Binding an acidic, helical surface with a nanobody

A surface that mixes charged and nonpolar side chains poses two problems at once: a binder must cover the nonpolar parts while leaving the charges with either water or a partner. The site here, on the tail assembly chaperone of Nitunavirus, was of this kind, mostly helical and rich in carboxylates. All structures and outcomes below were computed predictions, and none was measured.

Target sequence: MSEEFIPLEDFEQEKTPEQREVEERQKQKKAIDRIVRGVNDVFEKNYKYEDLGWDFTVKIKMPNAIERGRIHATATRYLGGLFDFSNEYHRIVYTTLATLEVCGIDVPEELKAENLYHLDVAYKIGEDFIEWTQTFRV

Starting nanobody: QLQLVESGGGLVQAGGSMRLSCAASGLNSNLSLGWHRQAPGKQRELVAKIIAWLTYYDDSVKGRFTISRDNTKNTVYLQMNSLKVEDTAVYYCAASNFRRRDGPIYWGQGTQVTVSS

Residues were numbered sequentially along each chain, without an antibody numbering scheme. Each step was made on the best design so far and compared with it.

The first step was Y56K/R99Y, and its predicted outcome for engagement of the target was a large loss. Binder Tyr56 had rested against target Arg91, while binder Arg99, in CDR3, had formed salt bridges with target Glu127, Asp128 and Glu131. The variant could not be placed reliably. Tyrosine cannot replace those ion pairs, and lysine might repel Arg91, but the pair of edits left the blame unassigned.

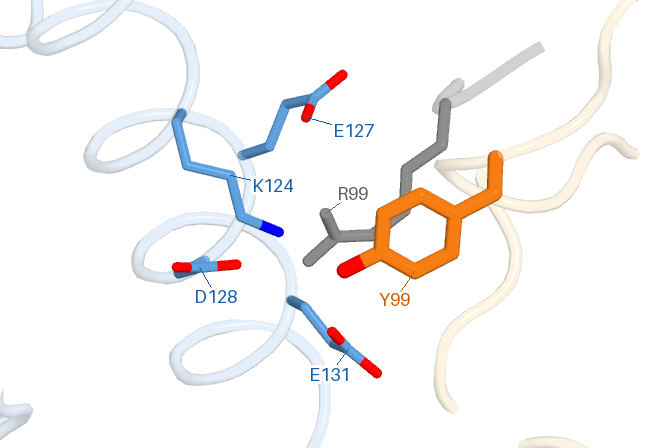
R99Y laid onto the earlier pose near target Glu127, Asp128 and Glu131, with the old side chain gray, the new one orange and target residues blue. Dashes in these pictures mark polar contacts in a single prediction; the text goes by what most predictions agree on, which may be fewer bonds.

In simulations of the complex, the L31D variant was predicted to bind far less favorably than the best design so far. Binder Leu31, in CDR1, had made a backbone hydrogen bond to target Gln134, and with aspartate no dependable pose emerged. A backbone contact alone did not explain this; perhaps leucine supported the loop's shape.

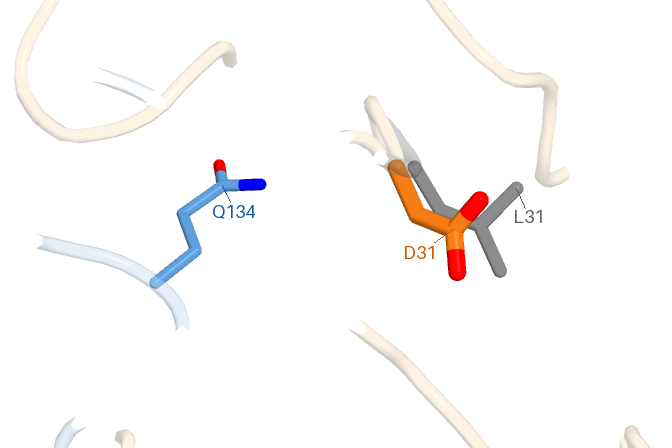
L31D laid onto the earlier pose, beside target Gln134.

The predicted verdict on A52G was an improvement. This CDR2 position kept its backbone hydrogen bond to target Gln134, while binder Ile51 gained contact with target Glu88 and binder Leu54 with target Ile92. Glycine lacks a methyl group and permits more backbone angles, which may have let its neighbors settle closer. The edit was carried forward.

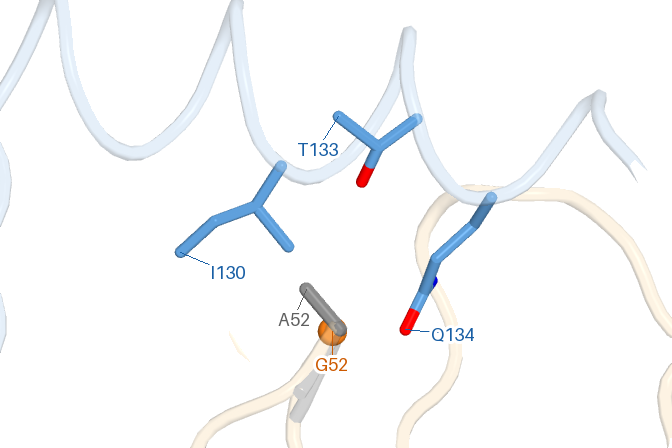
A52G with target Ile130, Thr133 and Gln134.

Following R99S, the complex showed severely impaired predicted binding. Binder Arg99 had supplied its salt bridges and a hydrogen bond to the backbone of target Glu127; the serine variant had no convincing placement. Changed alone this time, the position appeared to need a long, positive side chain to reach the acidic cluster, despite target Lys124 nearby.

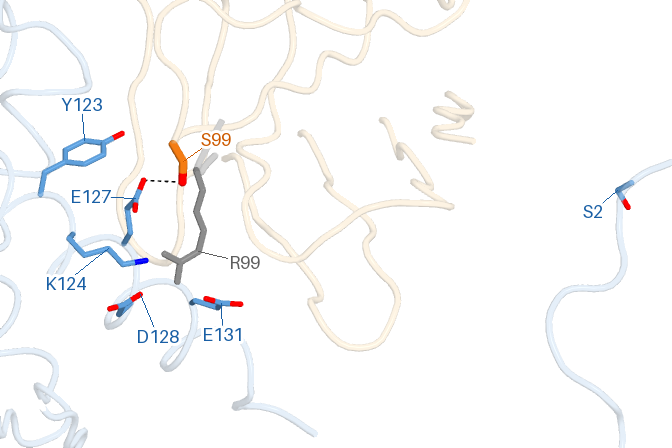
R99S with target Lys124, Glu127, Asp128 and Glu131.

Frankly, the W53Q mutant looked like a long step backward in the predictions. Binder Trp53, in CDR2, had lain against target Met62, Pro63, Arg68 and Thr133, whereas glutamine left the binding geometry uncertain. A flexible polar amide probably could not stand in for the broad indole face.

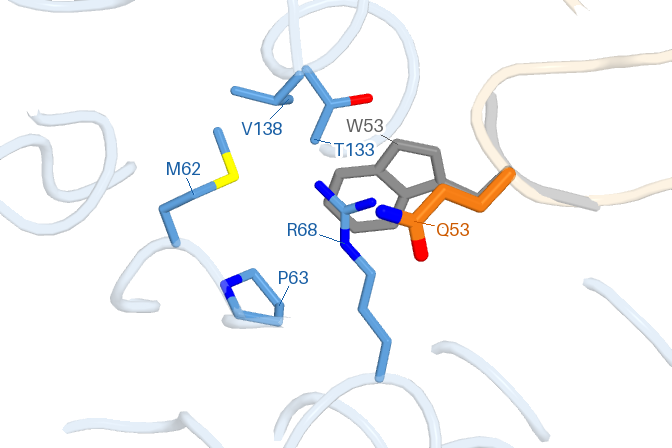
W53Q laid onto the earlier pose, with target Met62, Pro63, Arg68 and Thr133.

The computed outcome of S29R/I51L was a loss. In CDR1, binder Arg29 replaced serine's hydrogen bond to target Glu131 with a salt bridge, but also approached the positive target Lys30. Binder Leu51 touched target Ile92 and Ile130, where isoleucine had touched Glu88 and Ile130. The pose shifted, parting binder Asn30 from target Glu131 and binder Leu54 from target Ile92. Either edit could have been responsible, and a new salt bridge was no guarantee of a gain.

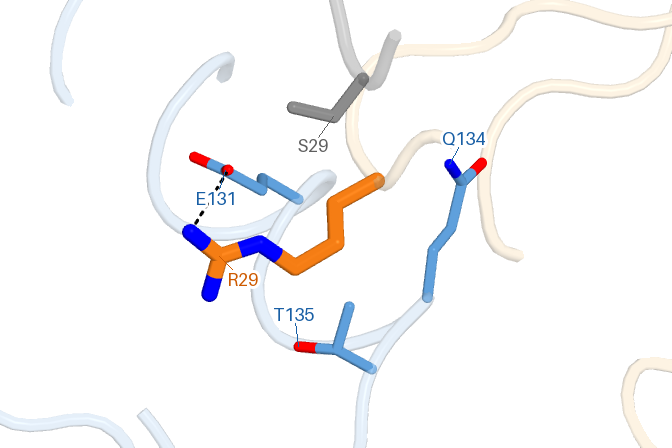
S29R with target Glu131, Gln134 and Thr135.

In simulations, the S29Q variant was predicted to bind less favorably than the best design so far. Glutamine lay against target Glu131 and Thr135 but lacked serine's hydrogen bond to Glu131. Binder Asn30 also lost its bond to that glutamate, and binder Asn71 lost contact with target Arg137. The longer side chain may have disturbed its neighbor in the loop.

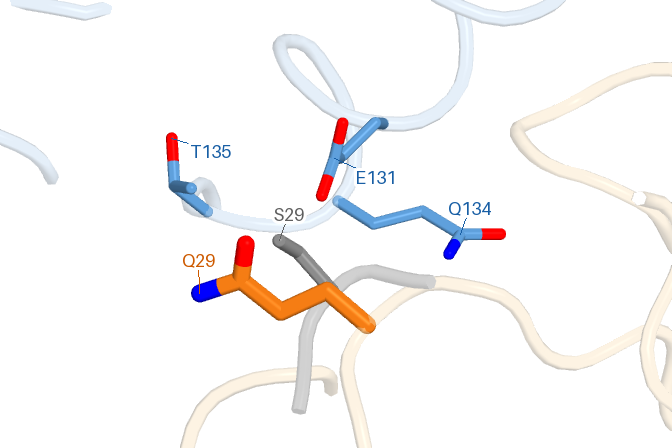
S29Q with target Glu131, Gln134 and Thr135.

The predicted verdict on S29G was a neutral change. Glycine kept only the backbone hydrogen bond to target Gln134, and binder Asn71 again left target Arg137. Neither that contact nor the serine hydroxyl therefore seemed essential, which made binder Asn30 the likelier explanation for the glutamine result. Serine stayed in place.

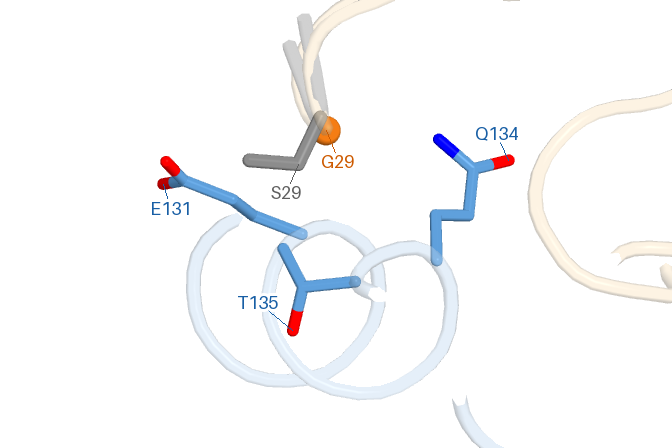
S29G with target Glu131, Gln134 and Thr135.

Following S29D, the modelled complex showed greatly impaired binding. Aspartate preserved the backbone bond to target Gln134 but set a negative charge beside target Glu131, serine's former partner. Since simply removing the side chain had been tolerated, repulsion was the probable cause.

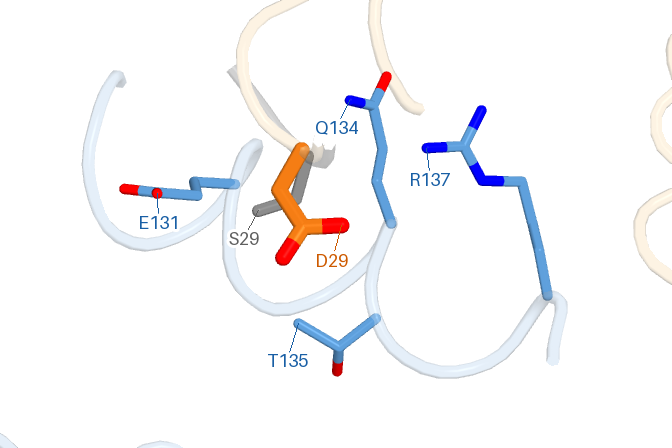
S29D with target Glu131, Gln134, Thr135 and Arg137.

The W53Y mutant looked like a step backward in predicted binding. Tyrosine kept contact with target Arg68 and added a hydrogen bond to target Thr99, but gave up target Met62, Pro63 and Thr133. Binder Asn71 also lost target Arg137. The smaller ring cost less than glutamine had, suggesting that this position rewarded aromatic surface area.

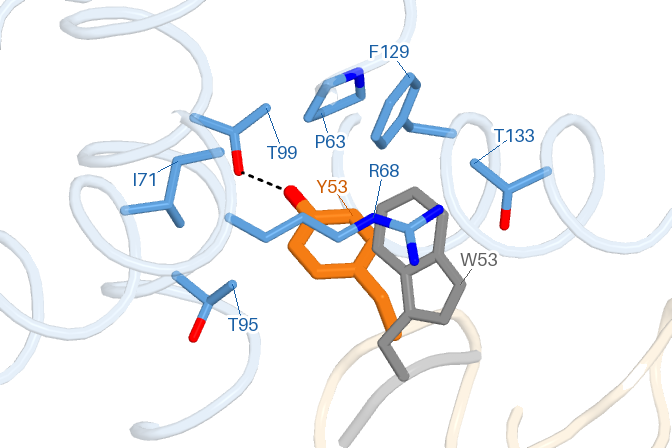
W53Y with target Pro63, Arg68, Thr99 and Thr133.

The predicted outcome of S29P for engagement of the target was an improvement. Proline gave up serine's hydrogen bond to target Glu131, kept the packing against Glu131 and Gln134 and the backbone bond to Gln134, and added contact with target Thr135. Its compact, uncharged ring may have fitted the helix surface while stiffening CDR1. It joined A52G in the best design so far.

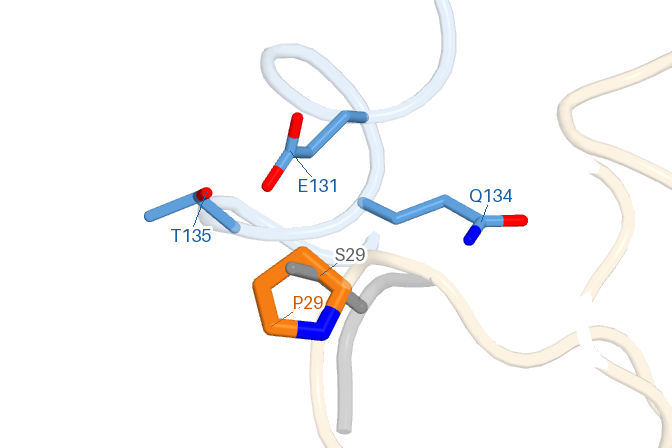
S29P with target Glu131, Gln134 and Thr135.

In simulations, the F98W variant was predicted to bind far less favorably than that design. Binder Phe98, in CDR3, had nestled against target Glu127, Ile130 and Glu131, and tryptophan yielded no trustworthy arrangement. The larger ring was probably too bulky for this spot.

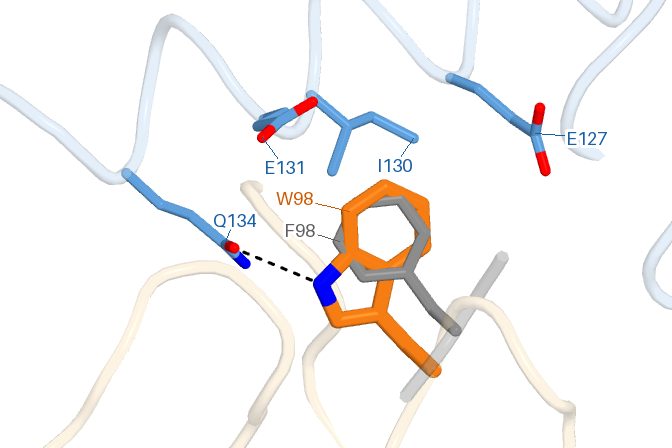
F98W with target Glu127, Ile130, Glu131 and Gln134.

The computed verdict on I51Q was a major setback. Like isoleucine, glutamine touched target Ile130, and it added a hydrogen bond to target Glu88, while binder Trp53 gained target Phe129. However, binder Leu54 lost target Ile92, binder Thr55 lost its backbone bond to target Arg91, and binder Tyr56 lost target Glu88. The new polar contact apparently came at the expense of the rest of CDR2.

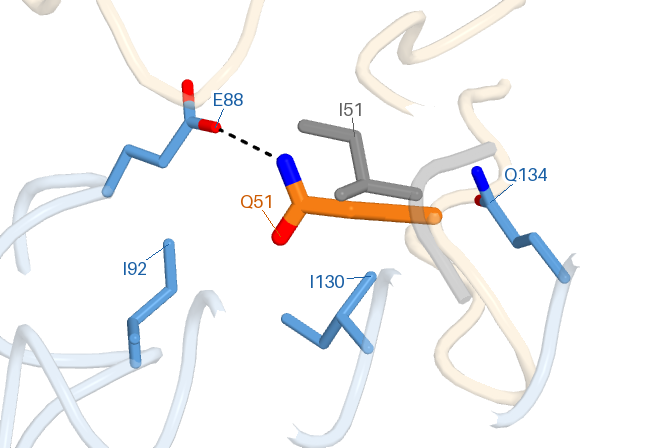
I51Q with target Glu88, Ile92 and Ile130.

Following I51L alone, the complex showed sharply impaired predicted binding. Leucine kept target Ile130 and reached target Ile92, but the nanobody moved. Binder Asn30 lost target Glu131, and binder Trp53 exchanged target Met62 for Phe129. Both variants with Leu51 had shifted, suggesting that isoleucine's branching near the backbone mattered as well as its hydrophobicity.

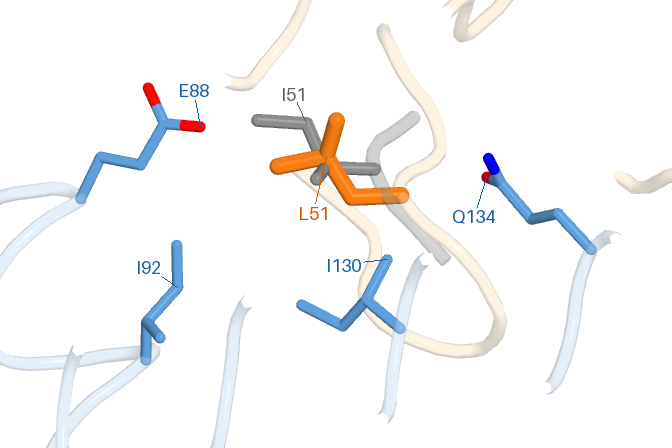
I51L with target Glu88, Ile92 and Ile130.

Frankly, the R101F mutant looked like a large step backward in the predictions. Binder Arg101, in CDR3, had hydrogen bonded to target Tyr123; phenylalanine instead pressed against target Glu88, Tyr89, Ile92 and Tyr123. Binder Leu54, Thr55 and Tyr56 lost the same contacts as with I51Q, so the ring may have competed with CDR2 for that surface.

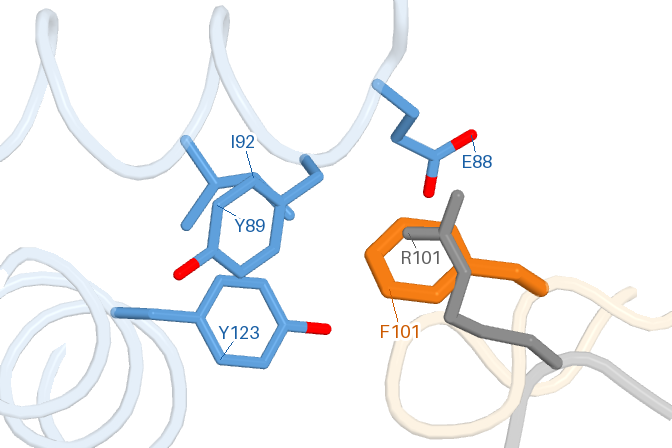
R101F with target Glu88, Tyr89, Ile92 and Tyr123.

The predicted outcome of T55N/Y56F was an improvement, and both edits were kept. Binder Asn55 retained the backbone bond to target Arg91, and binder Phe56 lay against target Glu88 and Arg91 as tyrosine had. The new contact was next door, between binder Leu54 and target Phe83. A small adjustment of the loop may have extended its nonpolar packing, though neither edit could be credited alone.

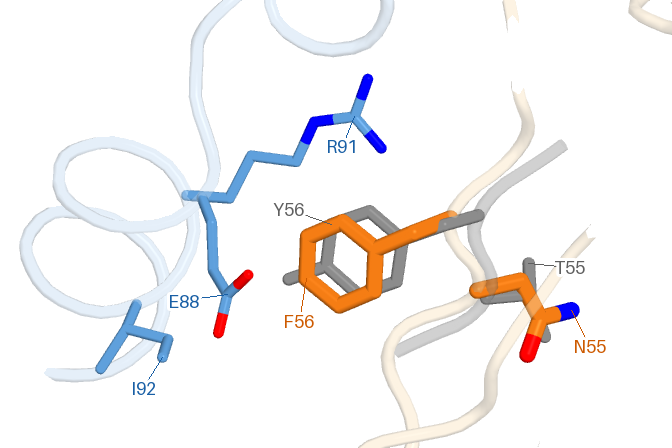
T55N/Y56F with target Glu88, Arg91 and Ile92.

The best design overall carried S29P/A52G/T55N/Y56F. It ranked far above the start in predicted binding, with a confidently modelled interface.

Final nanobody: QLQLVESGGGLVQAGGSMRLSCAASGLNPNLSLGWHRQAPGKQRELVAKIIGWLNFYDDSVKGRFTISRDNTKNTVYLQMNSLKVEDTAVYYCAASNFRRRDGPIYWGQGTQVTVSS

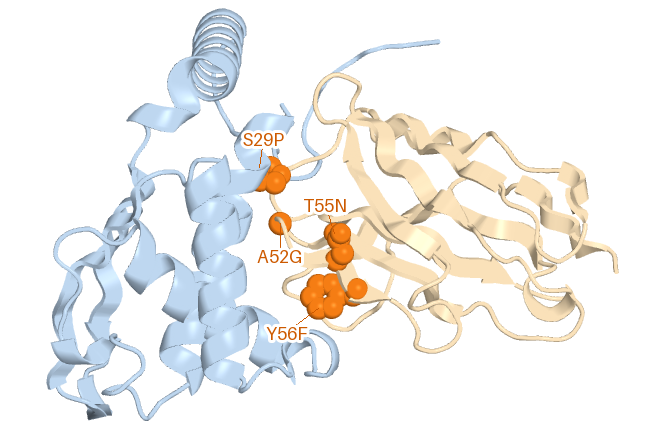
The whole final complex, with the target pale blue, the binder pale orange and side chains that differ from the start as orange spheres.

For this target, the predictions favored a binder with arginine at 99 facing the acidic cluster, phenylalanine at 98 against the same helix, a broad tryptophan at 53 and isoleucine at 51. They preferred proline at binder position 29 and glycine at 52, both with backbone bonds to target Gln134, and the Asn55/Phe56 pair beside a well-packed Leu54. Binder Asn30 and Lys49 supplied polar partners for target Glu131 and Glu88, respectively.

On the binder, the predictions disfavored negative charge at 29 or 31, glutamine at 29, smaller side chains at 53, a larger ring at 98 and loss of the charge at 99. Arginine also fared better than phenylalanine at 101, although it made no contact in the final model. New contacts at 51 or 101 did not pay when the existing CDR1 or CDR2 contacts were lost along the way.